The target is phosphopantetheine adenylyltransferase from Fibrobacterota.

Target sequence: MENQSFRGAVFAGSFDPFTLGHLDVVQKASLLFDKVIVLVAENTAKRALFSTEVRVRLIKKSVESFSNVEVDTYSGLTVDYLKQKHFRYLVRGIRSGADLEWERSIAWNNQQLYPECETVFFPSDVQYLAVSSSVVRELLKYGGGIASLIPASIQEMLMKEWSLIKCSD

Starting minibinder: SEERRDEVIREILERLQAASYNRNPGDVLDMLYDLEVNVGVRNEEIREEMEELIREAEELIEERRRRR

The two are predicted to dock like this:
């Protein structure tokens, strides 16, 4: 029998790469939920800058200090993963009102597929409003500094993996 | 119902397309990938629309790189 007081949450995304904005969401979610799974989407792997394995390693290092945070991968719909884990909660970060409207539509759709699920939104702290994976990817390609956008613990690993990607061209 | 989900997905894509000229194309790609993994697109016409948006965003990224 599922423990109805247990609160499991999933924070799904591409995380290409994981950023300080994502870490902020994980920190907040870890305070509210008994377990948080950071779920790396495999569906988009061939379009991603970093491989699924690299993204998982970067996230694991970023969140290793949280005793209730795990990292997993999944190929399929996030709500199906939620059902398999008997979790009820999806976690999303939002940066603006426009993002909220977008996220509400996605949450409505998810709830049609899994009526028991609930989506919890965390507003971004002001310091992270300009932080995104796409900005990191652009700065990497132009040779810009990324230290202020990603967790300090993964900076060396990320730069090493980026150098391997550049050299394999 | 599946029809209602398709209508919502189509509205989401139309809103994203309308806003795409004001957004970083890398952000647009990430939003489209988020849509794919969270909602799933089974309707073939809608999937083709999503793929076209992906291609357009990828082209904009490449154009910006070439102009530098």
């Amino acid at each position: 029998m599922e423990n109805q007081s247990f609160r499991g949450a999933v924070f799904a995304g591409s995380f290409d790469p994981f950023t300080l904005g994502h870490l902020d969401v994980v920190q907040k979610a870890s305070l509210l939920f008994d377990k948080v799974i950071v779920l790396v989407a495999e569906n988009t792997a061939k379009r991603a800058l970093f491989s699924t394995e690299v993204r998982v390693r970067l996230i694991k290092k970023s969140v290793e200090s949280f005793s209730n945070v795990e990292v997993d991968t999944y190929s399929g719909l996030t709500v199906d993963y939620l059902k398999q884990k008997h979790f009820r909660y999806l976690v999303r970060g939002i940066r603006s009102g426009a993002d909220l409207e977008w996220e509400r539509s996605i949450a409505w759709n998810n709830q049609q597929l899994y009526p028991e699920c609930e989506t919890v939104f965390f507003p971004s702290d002001v310091q992270y409003l300009a932080v995104s994976s796409s900005v990191v990817r652009e700065l990497l390609k132009y040779g810009g500094g990324i230290a202020s956008l990603i967790p300090a613990s993964i900076q060396e690993m990320l730069m090493k993996e980026w150098s391997l990607i550049k050299c394999s061209d | 119902s599946e029809e209602r989900r398709d209508e919502v997905i189509r509205e989401i894509l139309e809103r994203l397309q309308a806003a795409s000229y004001n957004r970083n194309p890398g952000d647009v790609l990430d939003m489209l990938y988020d849509l794919e993994v969270n909602v799933g697109v089974r309707n073939e016409e809608i999937r083709e629309e999503m793929e076209e948006l992906i291609r357009e965003a990828e082209e904009l990224i490449e154009e910006r790189r070439r102009r530098r």

All structures and binding outcomes here are computed predictions, and none comes from an experiment.

## Design 1: Y33R and G40T

The binder's Tyr33, in helix 2, rests against target Thr44 and Arg47, while its loop residue Gly40 grazes target Leu77. How do Y33R and G40T compare with the starting design, our first reference?

Result: Predicted binding is weaker, and the binder cannot be placed reliably. Arginine might be repelled by target Arg47, or threonine might strain the loop.

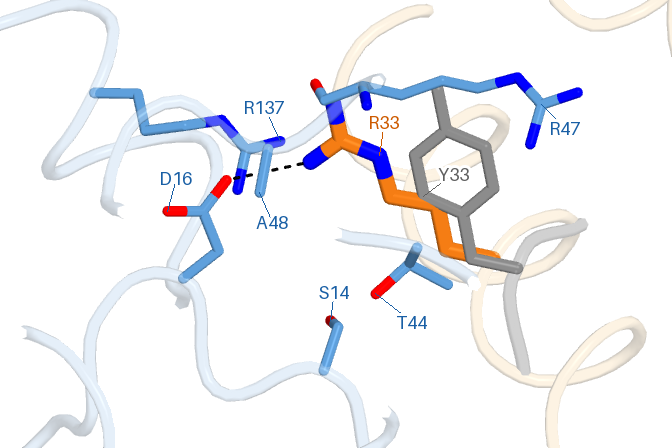
Y33R near target Thr44 and Arg47, with the old side chain gray, the new one orange and target residues blue. Throughout, dashed lines are the polar contacts of just the one model drawn; the text counts only contacts that most of the models share.

## Design 2: I12W, D27S, D30H and R68V

Binder Ile12 lies against target Trp102 and Ser105, and Arg68 against target Tyr142. Binder Asp27 hydrogen-bonds to target Ser134, and Asp30 forms a salt bridge with target Arg137. What happens when all four change?

Result: The design comes out behind in the prediction, with no trustworthy pose. Lost acidic contacts or an oversized tryptophan could be responsible.

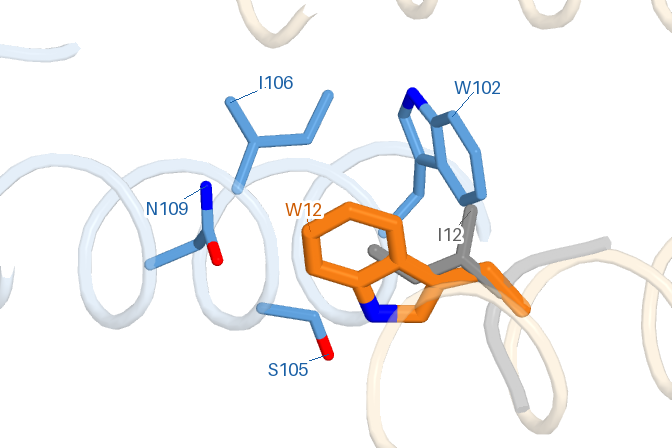
I12W with target Trp102, Ser105, Ile106 and Asn109.

## Design 3: R4Y, D30G, Y33H and V37L

Binder Arg4 brushes target Trp108, Asp30 pairs with target Arg137, and Tyr33 meets target Thr44 and Arg47. Binder Val37 touches target Ala41 and Asn43 and bonds through its backbone to Thr78. How does replacing these four fare?

Result: It underperforms in silico, and its placement is uncertain. Glycine removes a charge and tends to loosen helices, but no single mutation can be blamed.

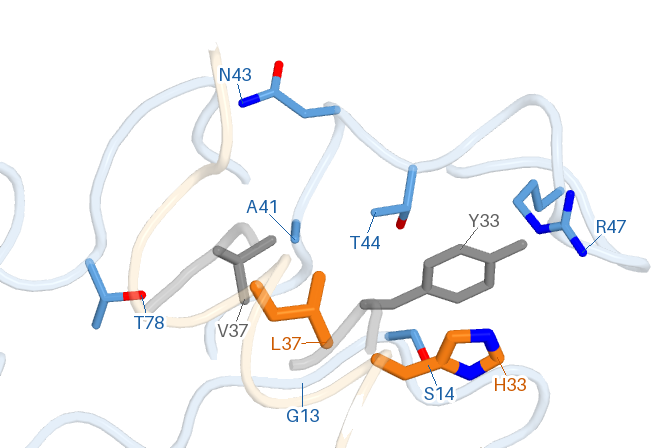
V37L and Y33H near target Ala41, Asn43, Thr44, Arg47 and Thr78.

## Design 4: D27Q and M31F

In binder helix 2, Asp27 bonds to target Ser134 and Met31 leans on target Trp102. What do a neutral amide and an aromatic ring do here?

Result: The pair is predicted to bind worse, again without a dependable pose. The missing charge or the stiffer side chain may matter.

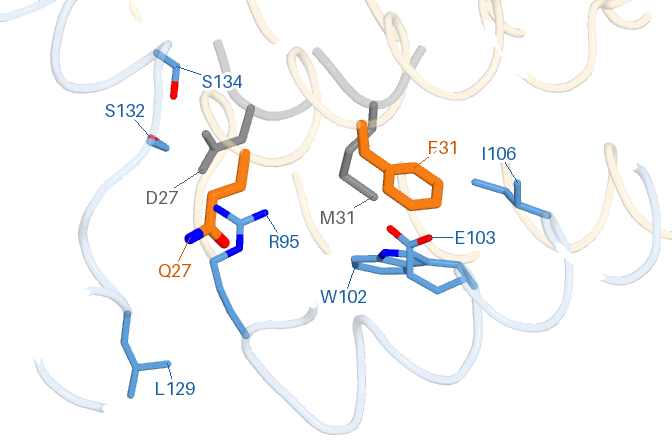
M31F and D27Q near target Arg95, Trp102 and Ser134.

## Design 5: I12L

Ile12, in binder helix 1, contacts target Trp102 and Ser105. Does moving a branch in its side chain matter?

Result: Predicted binding is stronger, and I12L enters the reference. Leucine touches the same residues, so the contacts do not explain the gain. It may simply suit the helix better.

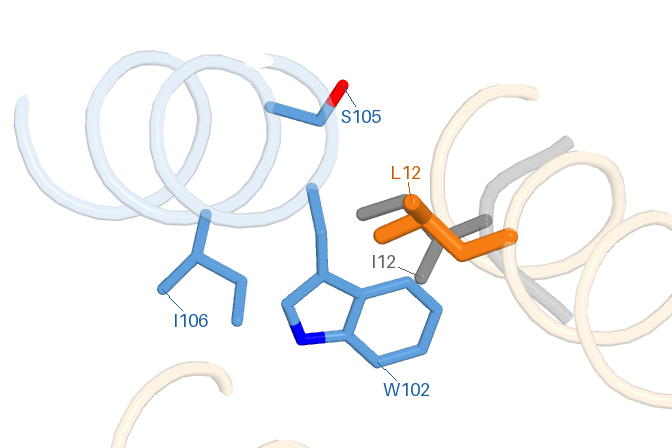
I12L beside target Trp102, Ser105 and Ile106.

## Design 6: G26N and R65W

Binder Gly26, in helix 2, makes a backbone hydrogen bond to target Arg137. Binder Arg65, in helix 3, sits near the similarly charged target Lys141. What follows from asparagine and tryptophan in their places?

Result: The design outperforms the reference in silico, and both mutations are kept. Asn26 bonds to target Ser134 and Glu138 and touches Val135. Trp65 bonds to target Glu138 and covers Leu139 and Tyr142. Binder Asp27 trades target Ser134 for a salt bridge with Arg95, and binder Asp30 gains a bond to target Ser132. Added polar contacts, buried surface and relief of repulsion could all contribute.

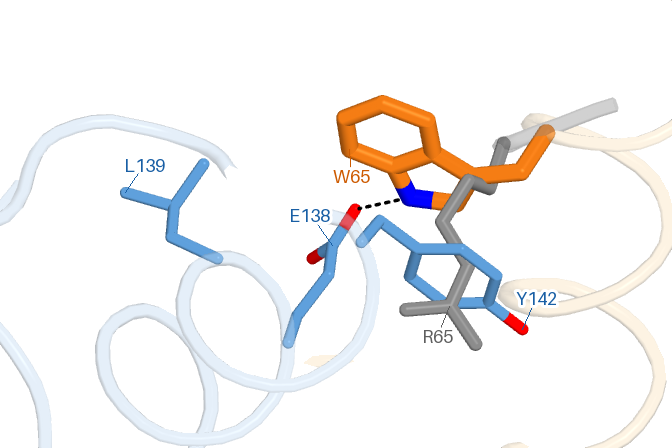
R65W by target Glu138, Leu139 and Tyr142, with the old binder overlaid on the new pose.

## Design 7: R23Y and E36H

The binder's loop residue Arg23 lightly touches target Ala98 and Asp99, and its Glu36, in helix 2, rests on target Thr44. What if both become uncharged rings?

Result: Predicted binding is far weaker. Tyr23 finds no lasting partner, and His36 moves to target Asn43. Binder Asn26 loses some of its contacts and Asp27 its salt bridge, suggesting a disturbance along helix 2.

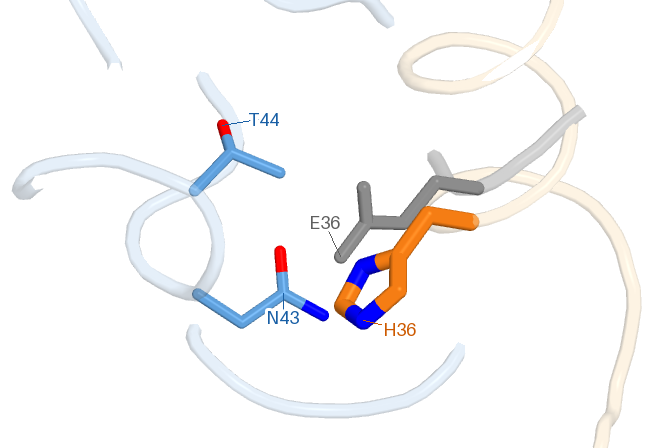
E36H with target Asn43 and Thr44.

## Design 8: V8I

Val8, in binder helix 1, only just reaches target Trp108. What does one more carbon do?

Result: The prediction is about level, and the reference stays. Ile8 settles against target Trp108 and Asn109, but this extra contact brings no clear benefit.

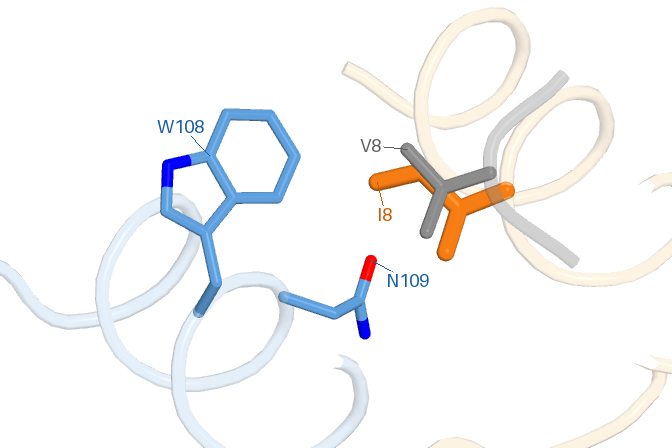
V8I beside target Trp108 and Asn109.

## Design 9: L29P

Leu29, in binder helix 2, lies against target Ser134. How does proline fare here?

Result: It is predicted to bind worse. Pro29 makes no stable contact, binder Asn26 loses its bond to target Glu138, and binder Asp30 swaps its bonds to target Ser132 and Ser134 for a salt bridge with Arg137. Proline lacks a backbone NH and may distort this stretch of helix.

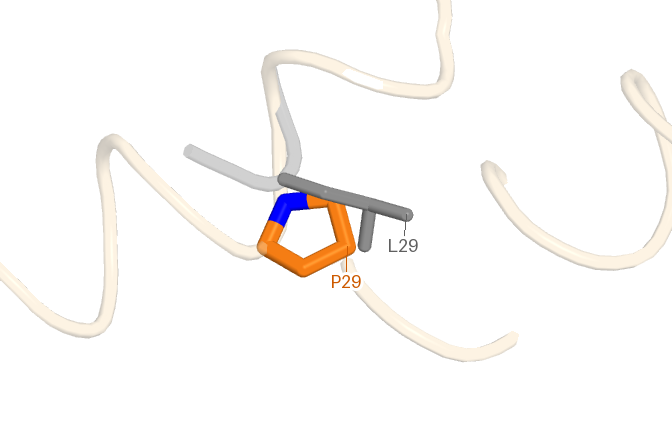
L29P, with the old binder overlaid on the new pose and no target residue near enough to draw.

## Design 10: L16P

Leu16, in binder helix 1, sits against target Trp102. What does proline do in this helix?

Result: Predicted binding is essentially unchanged, and the mutation is not kept. Pro16 still meets target Trp102, which may be why it is tolerated.

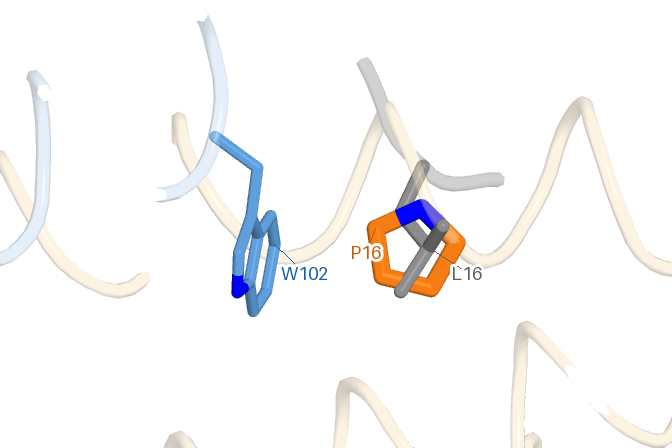
L16P next to target Trp102.

## Design 11: E36H

Binder Glu36 rests on target Thr44. What does histidine do here when Arg23 is left alone?

Result: The design comes out behind in the prediction. His36 hydrogen-bonds to target Asn43, but the pose shifts, and binder Asn26 and Asp27 lose the same contacts as in design 7. E36H is thus enough to cause that disturbance, and R23Y probably deepened the earlier drop.

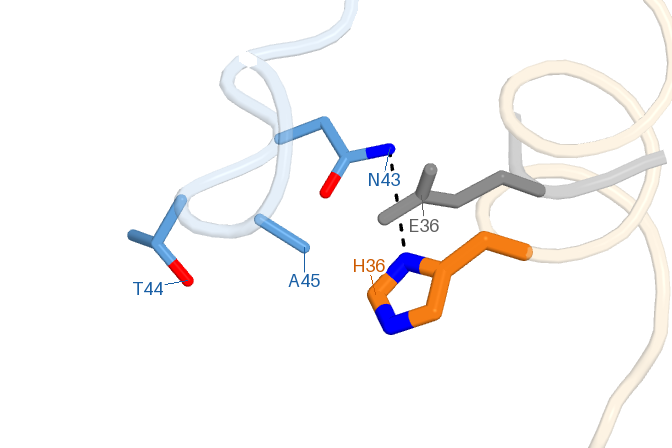
E36H with target Asn43, Thr44 and Ala45.

## Design 12: R5L, D27S, M31H and D34L

Binder Arg5 skims target Asn109 and Leu113, and Met31 lies on target Trp102. Binder Asp27 and Asp34 form salt bridges with target Arg95 and Arg92, respectively, though Asp34 is also near the negative target Glu103. How does changing all four turn out?

Result: It underperforms by a wide margin in silico. Leu5 hardly reaches the target, and Ser27 has no regular partner. His31 adds a bond to target Asp99, while Leu34 leans on target Arg92 and Ile106. Losing both salt bridges is a plausible cause, though it is not isolated.

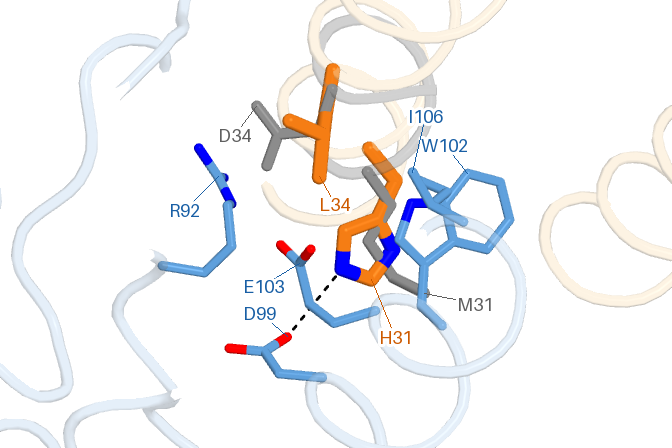
D34L and M31H among target Arg92, Asp99, Trp102, Glu103 and Ile106.

## Design 13: V39F

Val39, in binder helix 2, contacts target Ile106. Is there room for a phenyl ring?

Result: V39F is predicted to bind better and joins the reference. Phe39 keeps target Ile106 and also reaches Leu77, Asn109 and Leu113. It probably fills a largely hydrophobic patch that valine is too short to cover.

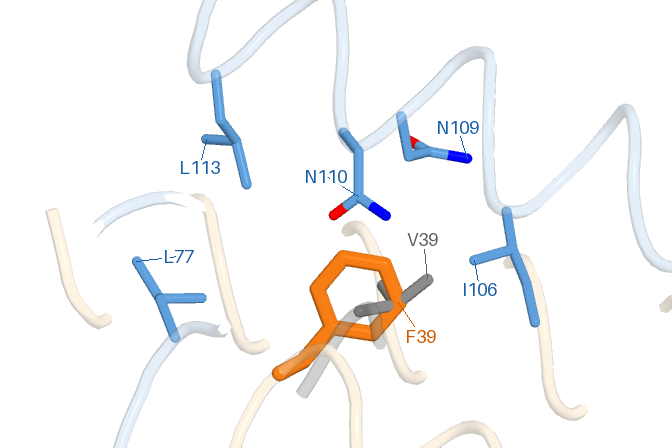
V39F among target Leu77, Ile106, Asn109, Asn110 and Leu113.

## Design 14: M50F

Met50, in binder helix 3, has no persistent contact with the target. What does phenylalanine do at this position?

Result: The prediction shows no real difference, so the reference stands. Phe50 only grazes target Arg47, and likely sits too far out to matter.

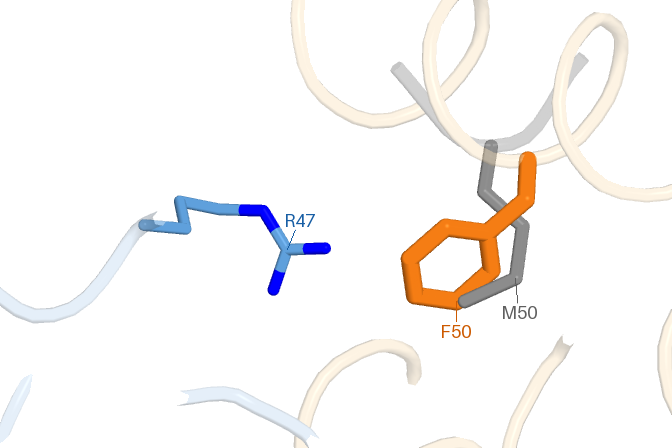
M50F near target Arg47.

## Design 15: R4L, V8I, N38F and I54Q

In binder helix 1, Arg4 brushes target Asn109 and Val8 rests on it. Binder Asn38, in helix 2, bonds to target Asn110 and the backbone of Thr78 and touches Ile106. Binder Ile54, in helix 3, lies against target Arg47. What do these four mutations do together?

Result: The design comes out ahead in the prediction, and all four are carried forward. Phe38 keeps the backbone bond and nestles among target Ala12, Thr78, Leu90, Arg92 and Ile106. Leu4 and Ile8 reach target Leu113, while Gln54 draws back from target Arg47. Burying the new ring is an appealing explanation, but its share cannot be separated from the others.

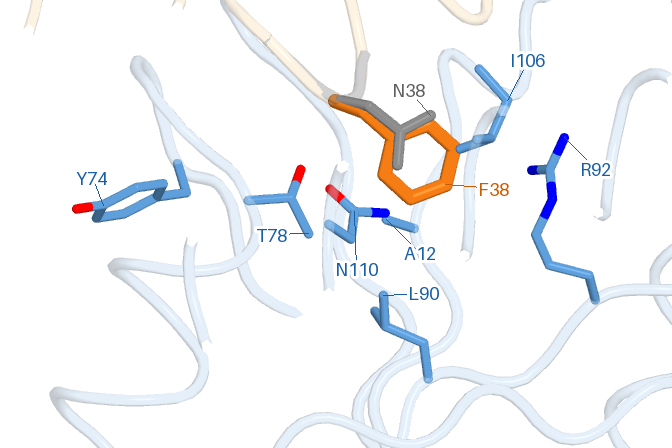
N38F surrounded by target Ala12, Thr78, Leu90, Arg92, Ile106 and Asn110.

## Design 16: D30E and M31R

Binder Asp30 hydrogen-bonds to target Ser132 and Ser134, and Met31 lies on target Trp102. How do a longer acid and a positive charge compare?

Result: Predicted binding stays about the same, and neither mutation is kept. Glu30 still bonds to target Ser134 but only touches Ser132. Arg31 stays on target Trp102 and adds a salt bridge with Asp99. Gains and losses may cancel.

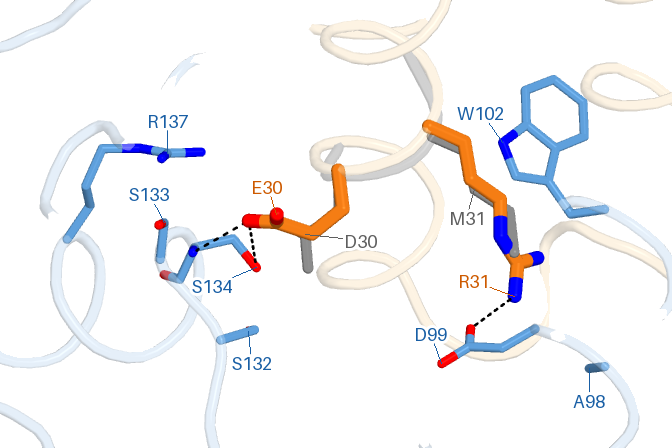
D30E and M31R near target Asp99, Trp102, Ser132 and Ser134.

## What this target wants

Design 15 is the best overall, with a confidently modelled interface and far stronger predicted binding than the start. It carries R4L, V8I, I12L, G26N, N38F, V39F, I54Q and R65W.

Final minibinder: SEELRDEIIRELLERLQAASYNRNPNDVLDMLYDLEVFFGVRNEEIREEMEELQREAEELIEERWRRR

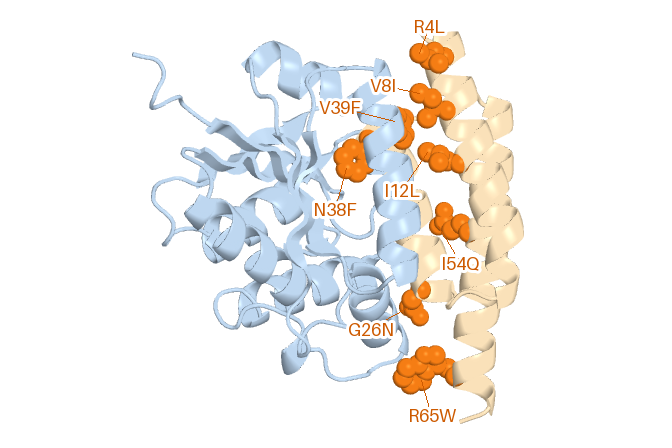
The final complex, with the target pale blue, the binder pale orange and side chains that differ from the start as orange spheres.

The predictions favor a binder whose helix 2 carries most of the interface. At one end, they favor aromatic rings: binder Phe39 against target Leu77, Ile106 and Leu113, and Phe38 near target Ala12 and Leu90. Binder Leu12, Leu16, Met31 and Leu35 supply hydrophobic cover for target Trp102. Of these choices, only Phe39 and Leu12 show a gain on their own.

The rest of helix 2 calls largely for polar partners: binder Asn26 and an acid at position 30 for the region around target Ser134, and binder Asp27, Asp34 and Glu36 for target Arg95, Arg92 and Arg47, respectively. In helix 3, binder Trp65, favored together with Asn26, covers target Leu139 and Tyr142.

The predictions argue against proline at binder position 29 and histidine at 36. Designs that remove the acid at 27, 30 or 34, or replace Tyr33, also fall behind, although always with other mutations present. Extra bulk at the rim, as with M50F, brings no predicted gain.